The starting design was an 84-residue minibinder set against a DUF2283 domain-containing protein from Cyanobacteriota.

Target sequence: MKTTLTSHDAYIFAAEGTPLDLISARYDAEREEIVVSFRDGKVARVLTSEFEELAGATTADYKWLDGTRAGVTCLTETIDFAVAAAWWREQAE

Starting binder sequence: NYRVEVRADPNISIKAQGAGPNIMMLVRLKKKVSDEKIRRAAEALARVMREMREAIERGEIPVEEALEKYARELMEEILRILAQ

Modelled complex:
């Protein structure tokens, strides 16, 4: 479980099930992809255009991309994106 | 893979997602909330997650239905916490 506070937001994120070793998430601006890494070295790469929740997101919004054991979030005034680690694990190779 | 979102007002939302045995919930509070209320909300989330996982594992409820039921249950608890 993870609790995160910002100047105007709080969120609490939890997951249950098979341990999923998501260690990082980053935005690849050149490819327009979210890149998610797991402890076993596997990586998921997914185009941001596949997520309606990211429509209109800017480079500044992607500074708030956060990879946790529960999943990947990007939570800004205009962006409300959260996708579970299990989904990313299914994409990873 | 199932996704559910429950909103109480513009400042409170719960997202829930499940794939087989793996479930996730996120509570977002778009307003300033005391540390004590955050702690109580985190405890409620942990309890609800455990109950949901157990119900799914025992086959008592399908995952998609569980996500909605437990997200609504958690929202009710969050609203009670914030009302105090």
């Amino acid at each position: 479980m993870k609790t995160t506070l910002t100047s105007h937001d709080a969120y609490i994120f939890a997951a249950e099930g098979t341990p999923l070793d998501l260690i990082s998430a980053r935005y690849d601006a050149e490819r327009e992809e979210i890149v998610v890494s797991f402890r076993d070295g596997k990586v998921a790469r997914v185009l941001t255009s596949e997520f309606e929740e990211l429509a209109g997101a800017t480079t500044a919004d992607y500074k708030w991309l956060d990879g946790t054991r529960a999943g990947v979030t990007c939570l800004t005034e205009t962006i409300d994106f959260a996708v579970a680690a299990a989904w990313w694990r299914e994409q990873a190779e | 893979n199932y996704r559910v979102e429950v909103r109480a007002d513009p400042n409170i939302s719960i997202k829930a997602q499940g794939a087989g045995p793996n479930i996730m919930m996120l509570v977002r509070l778009k307003k300033k909330v005391s540390d004590e209320k955050i702690r109580r909300a985190a405890e409620a989330l942990a309890r609800v997650m455990r109950e949901m996982r157990e119900a799914i594992e025992r086959g008592e409820i399908p995952v998609e239905e569980a996500l909605e039921k437990y997200a609504r249950e958690l929202m009710e608890e969050i609203l009670r916490i914030l009302a105090q």

The binder's third strand paired, backbone to backbone, with the target strand running from Ala10 to Glu16. Its first helix lay across the target's Ile12 and Ala14, while its first two strands reached toward the target's Glu53, Asp80 and Ala84. All structures and outcomes here came from computation, and no affinity was measured. Each variant was made from, and compared with, the best design so far, called the template.

## Variant 1: N1R

The binder's Asn1, in a terminal loop, only grazed the target's Trp87 and Glu90. Changing it to arginine was predicted to be harmless but no improvement, so the template stayed. Arg1 rested on Trp87 and formed a salt bridge with Glu90, perhaps worth little at a flexible chain end.

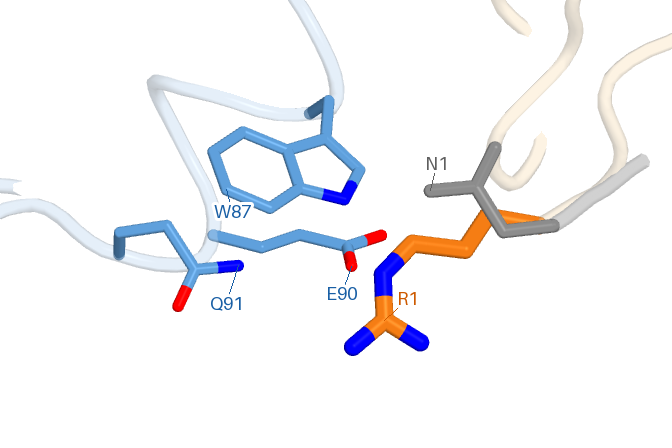
N1R beside the target's Trp87, Glu90 and Gln91, with the old side chain gray, the new one orange and target residues blue. Dashes in these pictures mark polar contacts in a single prediction; the discussion ignores those that don't recur across predictions.

## Variant 2: L45W

Tryptophan replaced Leu45, which sat in the binder's first helix against the target's Ile12 and Ala14. By the model, this variant was less likely to bind. The ring also reached the target's Met1 and Phe13, but the backbone hydrogen bond between binder Met25 and target Ala14 disappeared. The extra bulk probably disturbed the strand pairing.

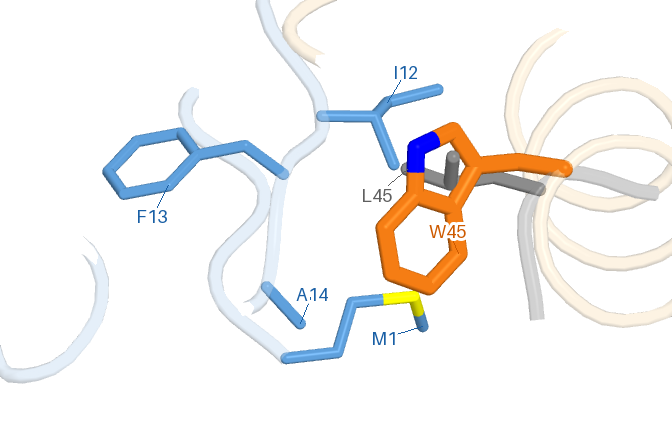
L45W with the target's Met1, Ile12, Phe13 and Ala14.

## Variant 3: A46L

Next along that helix, Ala46, which hardly reached the target's Met1, became leucine. The model left this variant about as likely to bind as the template, and it was not kept. Leu46 settled against Met1, but contact with the target's possibly mobile terminus seemed to add little.

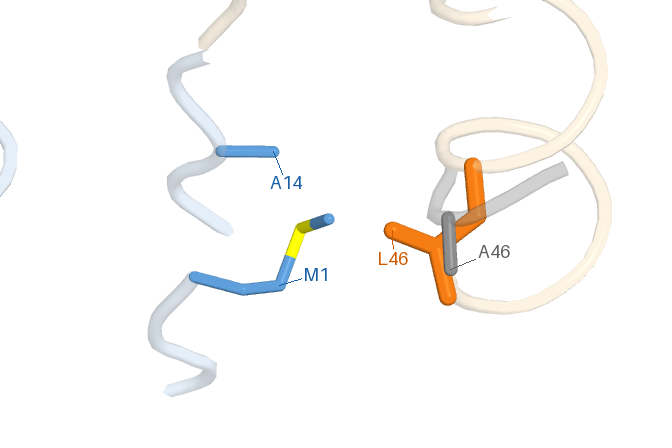
A46L near the target's Met1 and Ala14.

## Variant 4: M25I

Met25, in the binder's third strand, shared a backbone hydrogen bond with the target's Ala14. Isoleucine here was predicted to be harmless, with no gain to carry forward. The bond persisted, plausibly because isoleucine is also hydrophobic and is well suited to strands.

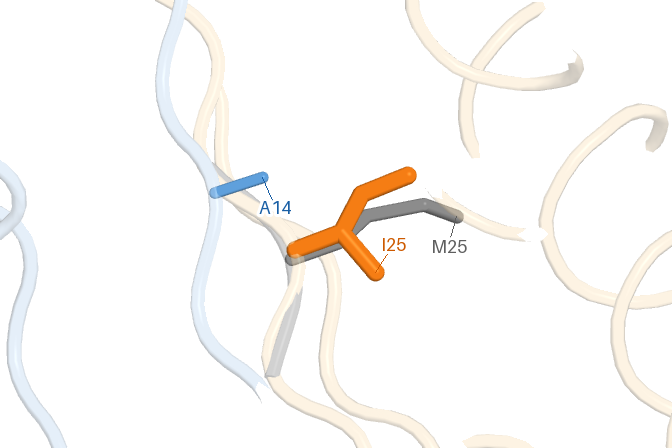
M25I opposite the target's Ala14.

## Variant 5: M24R

The neighbouring binder residue, Met24, lay against the target's Phe13 and Ala84 and was mutated to arginine. This was predicted to be very harmful, and the binder could no longer be placed reliably on the target. A likely cause was the cost of burying a charge on a nonpolar patch.

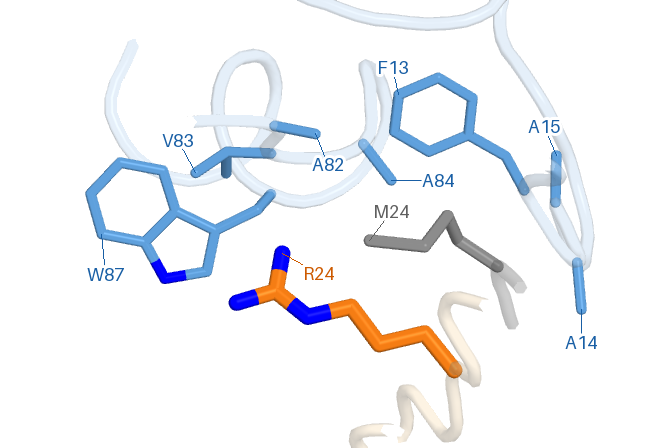
M24R among target residues including Phe13, Ala82, Ala84 and Trp87.

## Variant 6: N22D

Asn22, early in the binder's third strand, touched the target's Gly17 and Ala86 and hydrogen-bonded to the backbone of its Thr18. Substituting aspartate was predicted to make little difference, and the template stood. Asp22 kept the same contacts, suggesting that its similar shape sufficed and its charge was tolerated.

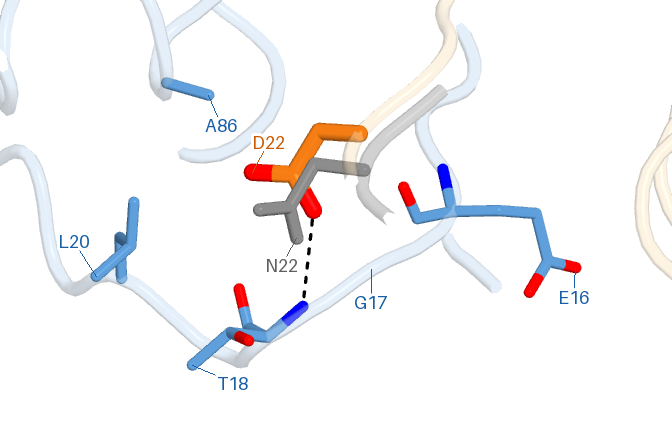
N22D with target residues including Gly17, Thr18 and Ala86.

## Variant 7: A41V

Ala41, in the binder's first helix, made only glancing contact with the target's Ile12. With valine there, the binder was much more likely to bind, by the model, and this variant became the template. Val41 packed against Ile12, so the modest addition of hydrophobic bulk probably filled a gap without crowding the paired strands.

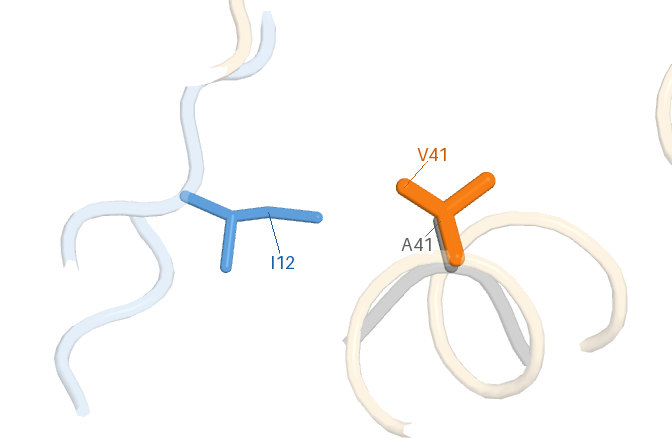
A41V next to the target's Ile12.

## Variant 8: Q17S

In the new template, Gln17 of the binder's second strand lay on the target's Val83 and Ala84 and hydrogen-bonded to its backbone at Ala82 and Ala84. Shortening it to serine was predicted to be harmful. Ser17 retained only the bond to Ala84, and was presumably too short to cover the same surface.

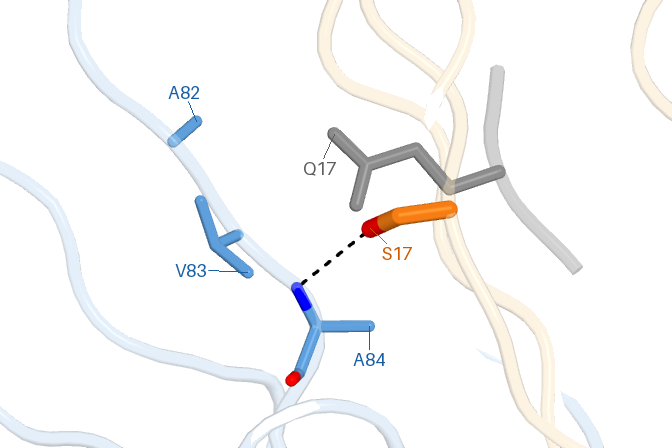
Q17S alongside the target's Ala82, Val83 and Ala84.

## Variant 9: N22G

Glycine removed the side chain of binder Asn22, which still contacted the target's Gly17, Thr18 and Ala86. The mutation was predicted to be helpful, making A41V+N22G the template. Gly22 itself scarcely met the target, but binder Ala19 now rested on the target's Ala86 and Trp87, and binder Arg3 bonded to the target backbone at Ala82. Although some polar contacts were lost elsewhere, glycine's small size and flexibility may have let the nearby turn sit better.

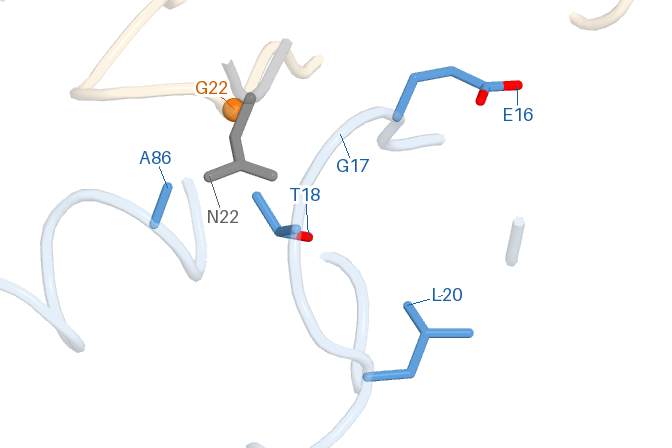
N22G with target residues including Glu16, Gly17, Thr18 and Ala86.

## Variant 10: K30H

Histidine took the place of Lys30, a binder loop residue at the fringe of the target's Asp9 and Glu77. The model made this variant far less likely to bind. His30 only brushed the target's His8 and Asp9, while binder Leu26 and Val27 lost their packing on target Ala82 and Ile12, respectively. Losing a positive charge near acidic residues may have mattered, though such faint local contacts did not explain the size of the effect.

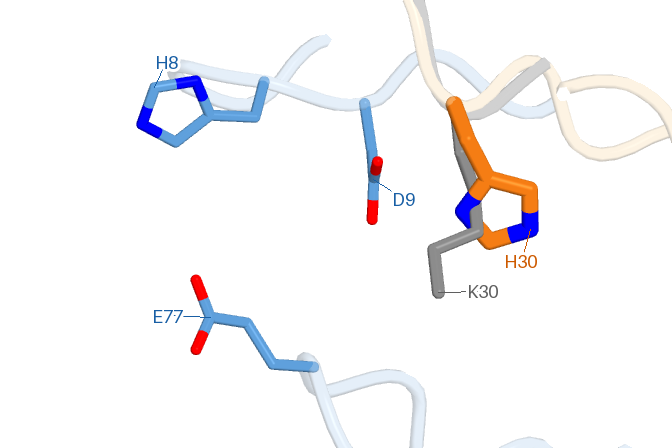
K30H near the target's His8, Asp9 and Glu77.

## Variant 11: M25K

Binder Met25, paired through its backbone with the target's Ala14, was this time changed to lysine. The change was predicted to be severely harmful, and no dependable arrangement of the complex emerged. Since isoleucine had been tolerated, the position probably needed a nonpolar side chain to support the strand pairing.

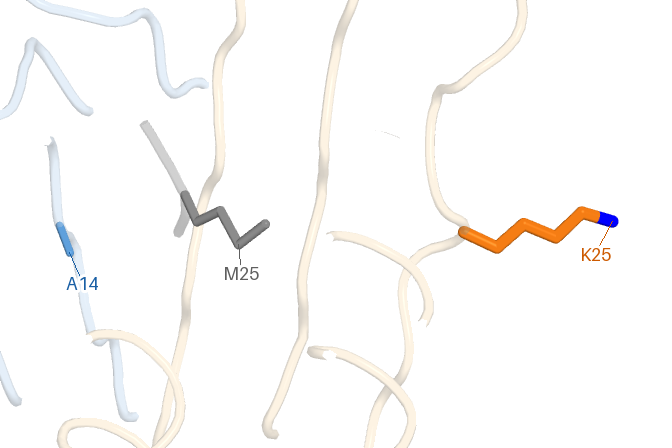
M25K by the target's Ala14, with the variant laid onto the earlier design's pose.

## Variant 12: Q17D

The binder's Gln17, now touching the target's Ala84 and bonding to its backbone, became aspartate. Binding was much less likely, according to the model. Asp17 kept those contacts, so they offered no explanation, although binder Arg3 lost its bond to target Ala82. Both serine and aspartate are shorter than glutamine, and aspartate's charge may have been an added liability against an acidic target.

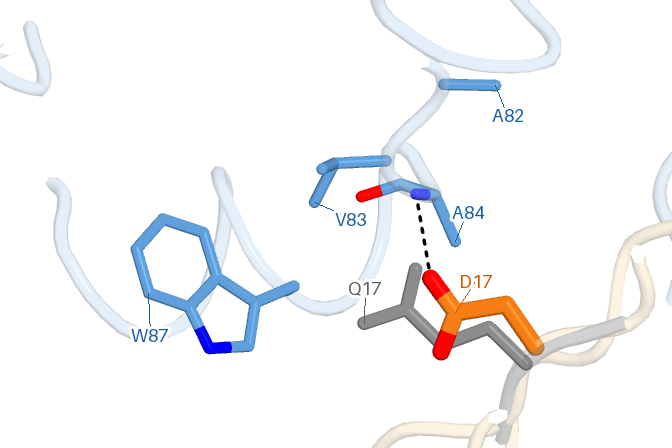
Q17D with the target's Ala82, Val83, Ala84 and Trp87.

## Variant 13: A19D

Ala19, in the binder's second strand, nestled against the target's Ala86 and Trp87. An aspartate here was predicted to be harmful. Asp19 found no lasting contact with the target, and the salt bridge from binder Arg7 to target Asp80 was lost, though binder Lys15 gained one. The carboxylate likely preferred water to this nonpolar surface.

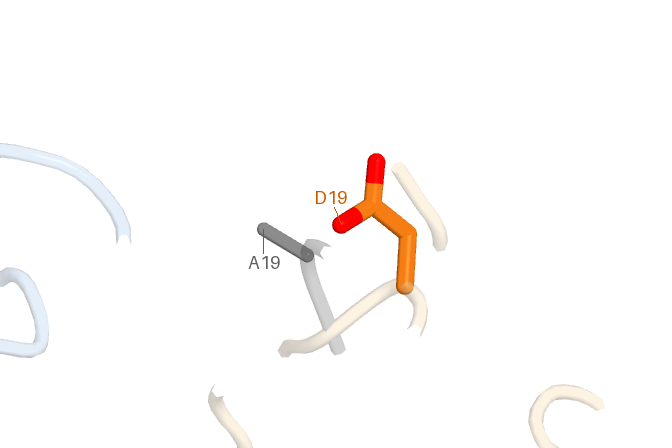
A19D, with the old binder laid onto the new pose and no target residue close enough to be drawn.

## Variant 14: R28T

Arg28, in the binder's third strand, formed salt bridges with the target's Asp9 and Asp80, lay on its Tyr11 and Leu75, and hydrogen-bonded to its backbone at Thr76 and Ile79. Threonine in its place left the binder far less likely to bind, by the model. Thr28 touched only Tyr11, presumably lacking both the reach and the charge to sustain the network.

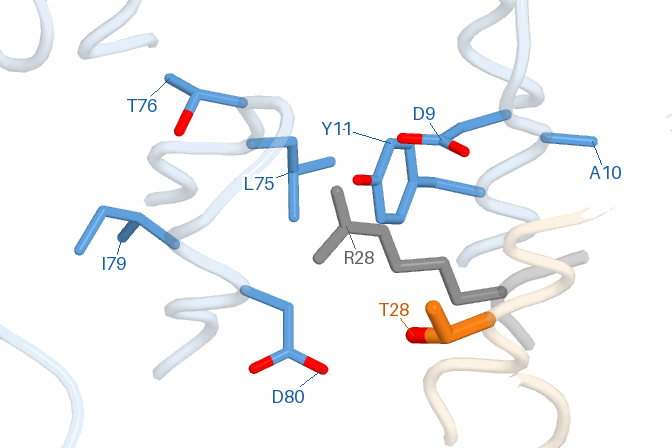
R28T amid target residues including Asp9, Tyr11, Leu75 and Asp80.

## Variant 15: R28F

The same binder arginine, spanning the target's Asp9 and Asp80, was then exchanged for phenylalanine. This was predicted to be highly harmful. The ring packed against the target's Ile12, Leu75, Asp80 and Ala82 but made none of arginine's polar bonds, and binder Ile23 switched its backbone partner from target Glu16 to Gly17. Taken with the threonine result, this suggested that bulk could not substitute for charge and hydrogen bonding.

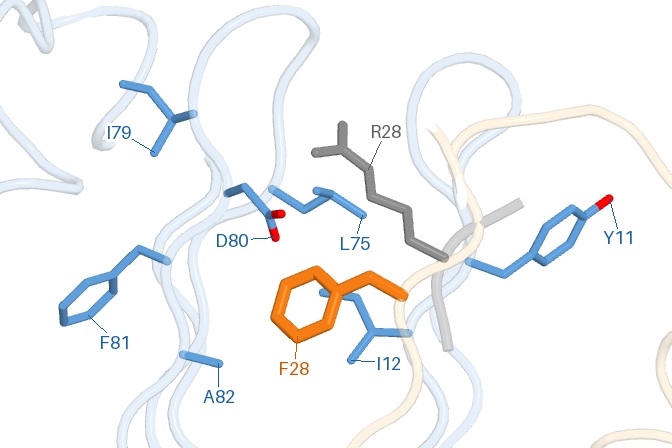
R28F amid target residues including Ile12, Leu75, Asp80 and Ala82.

## Variant 16: L45P

Proline was introduced at binder Leu45, where the first helix met the target's Ile12 and Ala14. By the model, binding became much less likely. Pro45 merely skimmed the target's Phe13 and Ala15, and binder Arg53 lost its salt bridge to target Glu16. Proline probably distorted the helix as well as removing leucine's packing.

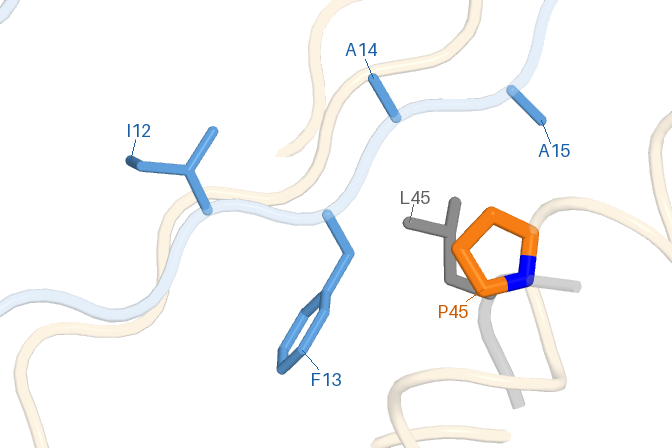
L45P facing the target's Ile12, Phe13, Ala14 and Ala15.

## Variant 17: G20Y

Gly20, in the turn between the binder's second and third strands, hydrogen-bonded through its backbone to the target's Glu90. Mutation to tyrosine was predicted to be very harmful. Tyr20 held no consistent contact, and binder Gln17 lost its bond to target Ala84. The turn may have required a backbone shape that glycine adopts easily and tyrosine does not.

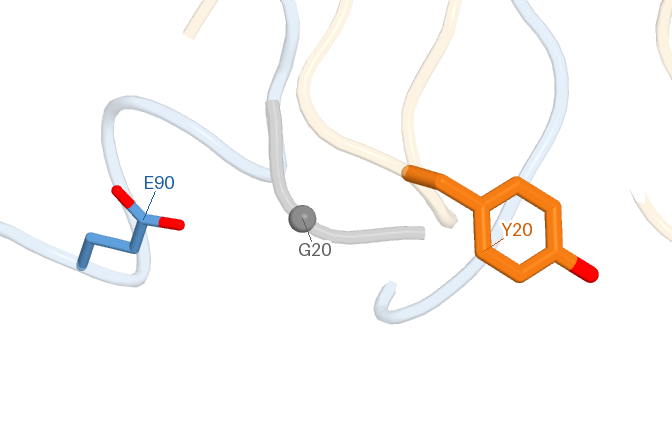
G20Y with the target's Glu90.

## Variant 18: L26Q

Leu26, in the middle of the binder's third strand, pressed against the target's Phe13 and Ala82 and was replaced by glutamine. The variant was far less likely to bind, by the model, which gave it no trustworthy position on the target. A polar amide probably paid to shed water here without finding a hydrogen-bond partner.

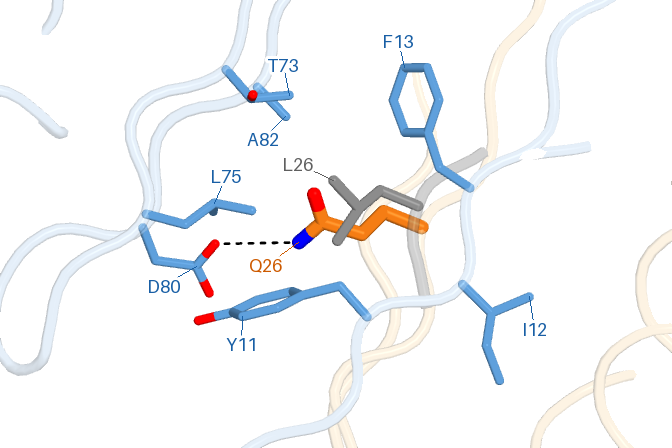
L26Q among target residues including Tyr11, Phe13, Leu75 and Ala82.

## The final design

The best design overall was variant 9, carrying A41V+N22G. By the model, it was much more likely to bind than the starting design, and its interface was predicted with confidence.

Final binder sequence: NYRVEVRADPNISIKAQGAGPGIMMLVRLKKKVSDEKIRRVAEALARVMREMREAIERGEIPVEEALEKYARELMEEILRILAQ

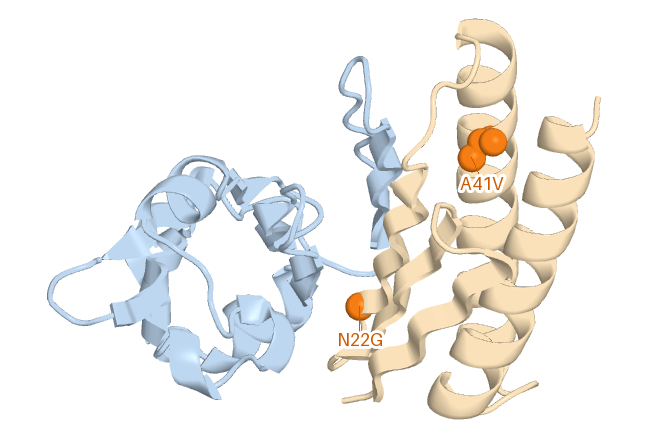
The whole final complex, with the target pale blue, the binder pale orange and the side chains that differ from the start as orange spheres.

## What this target wants

The predictions favored a binder whose third strand paired with the target through the backbones of Ile23, Met25, Val27 and Leu29. They favored hydrophobic side chains at binder positions 24 and 26, over the target's Phe13, and accepted methionine or isoleucine at 25. Binder Arg28 was preferred between the target's Asp9 and Asp80, with lysine rather than histidine nearby at 30.

In the binder's first helix, moderate hydrophobic bulk near the target's Ile12 fared best, with valine at 41 and leucine at 45. Around the binder's turn, the predictions favored glutamine at 17, alanine at 19 and glycine at 20 and 22.

Extra contacts from binder positions 1 and 46 brought no predicted gain. The changes to avoid, by the model, were charged or polar side chains at binder positions 24 to 26, aspartate at 17 or 19, a shortened side chain at 17, a large ring at 20 or 45, proline within the helix, and the loss of arginine at 28.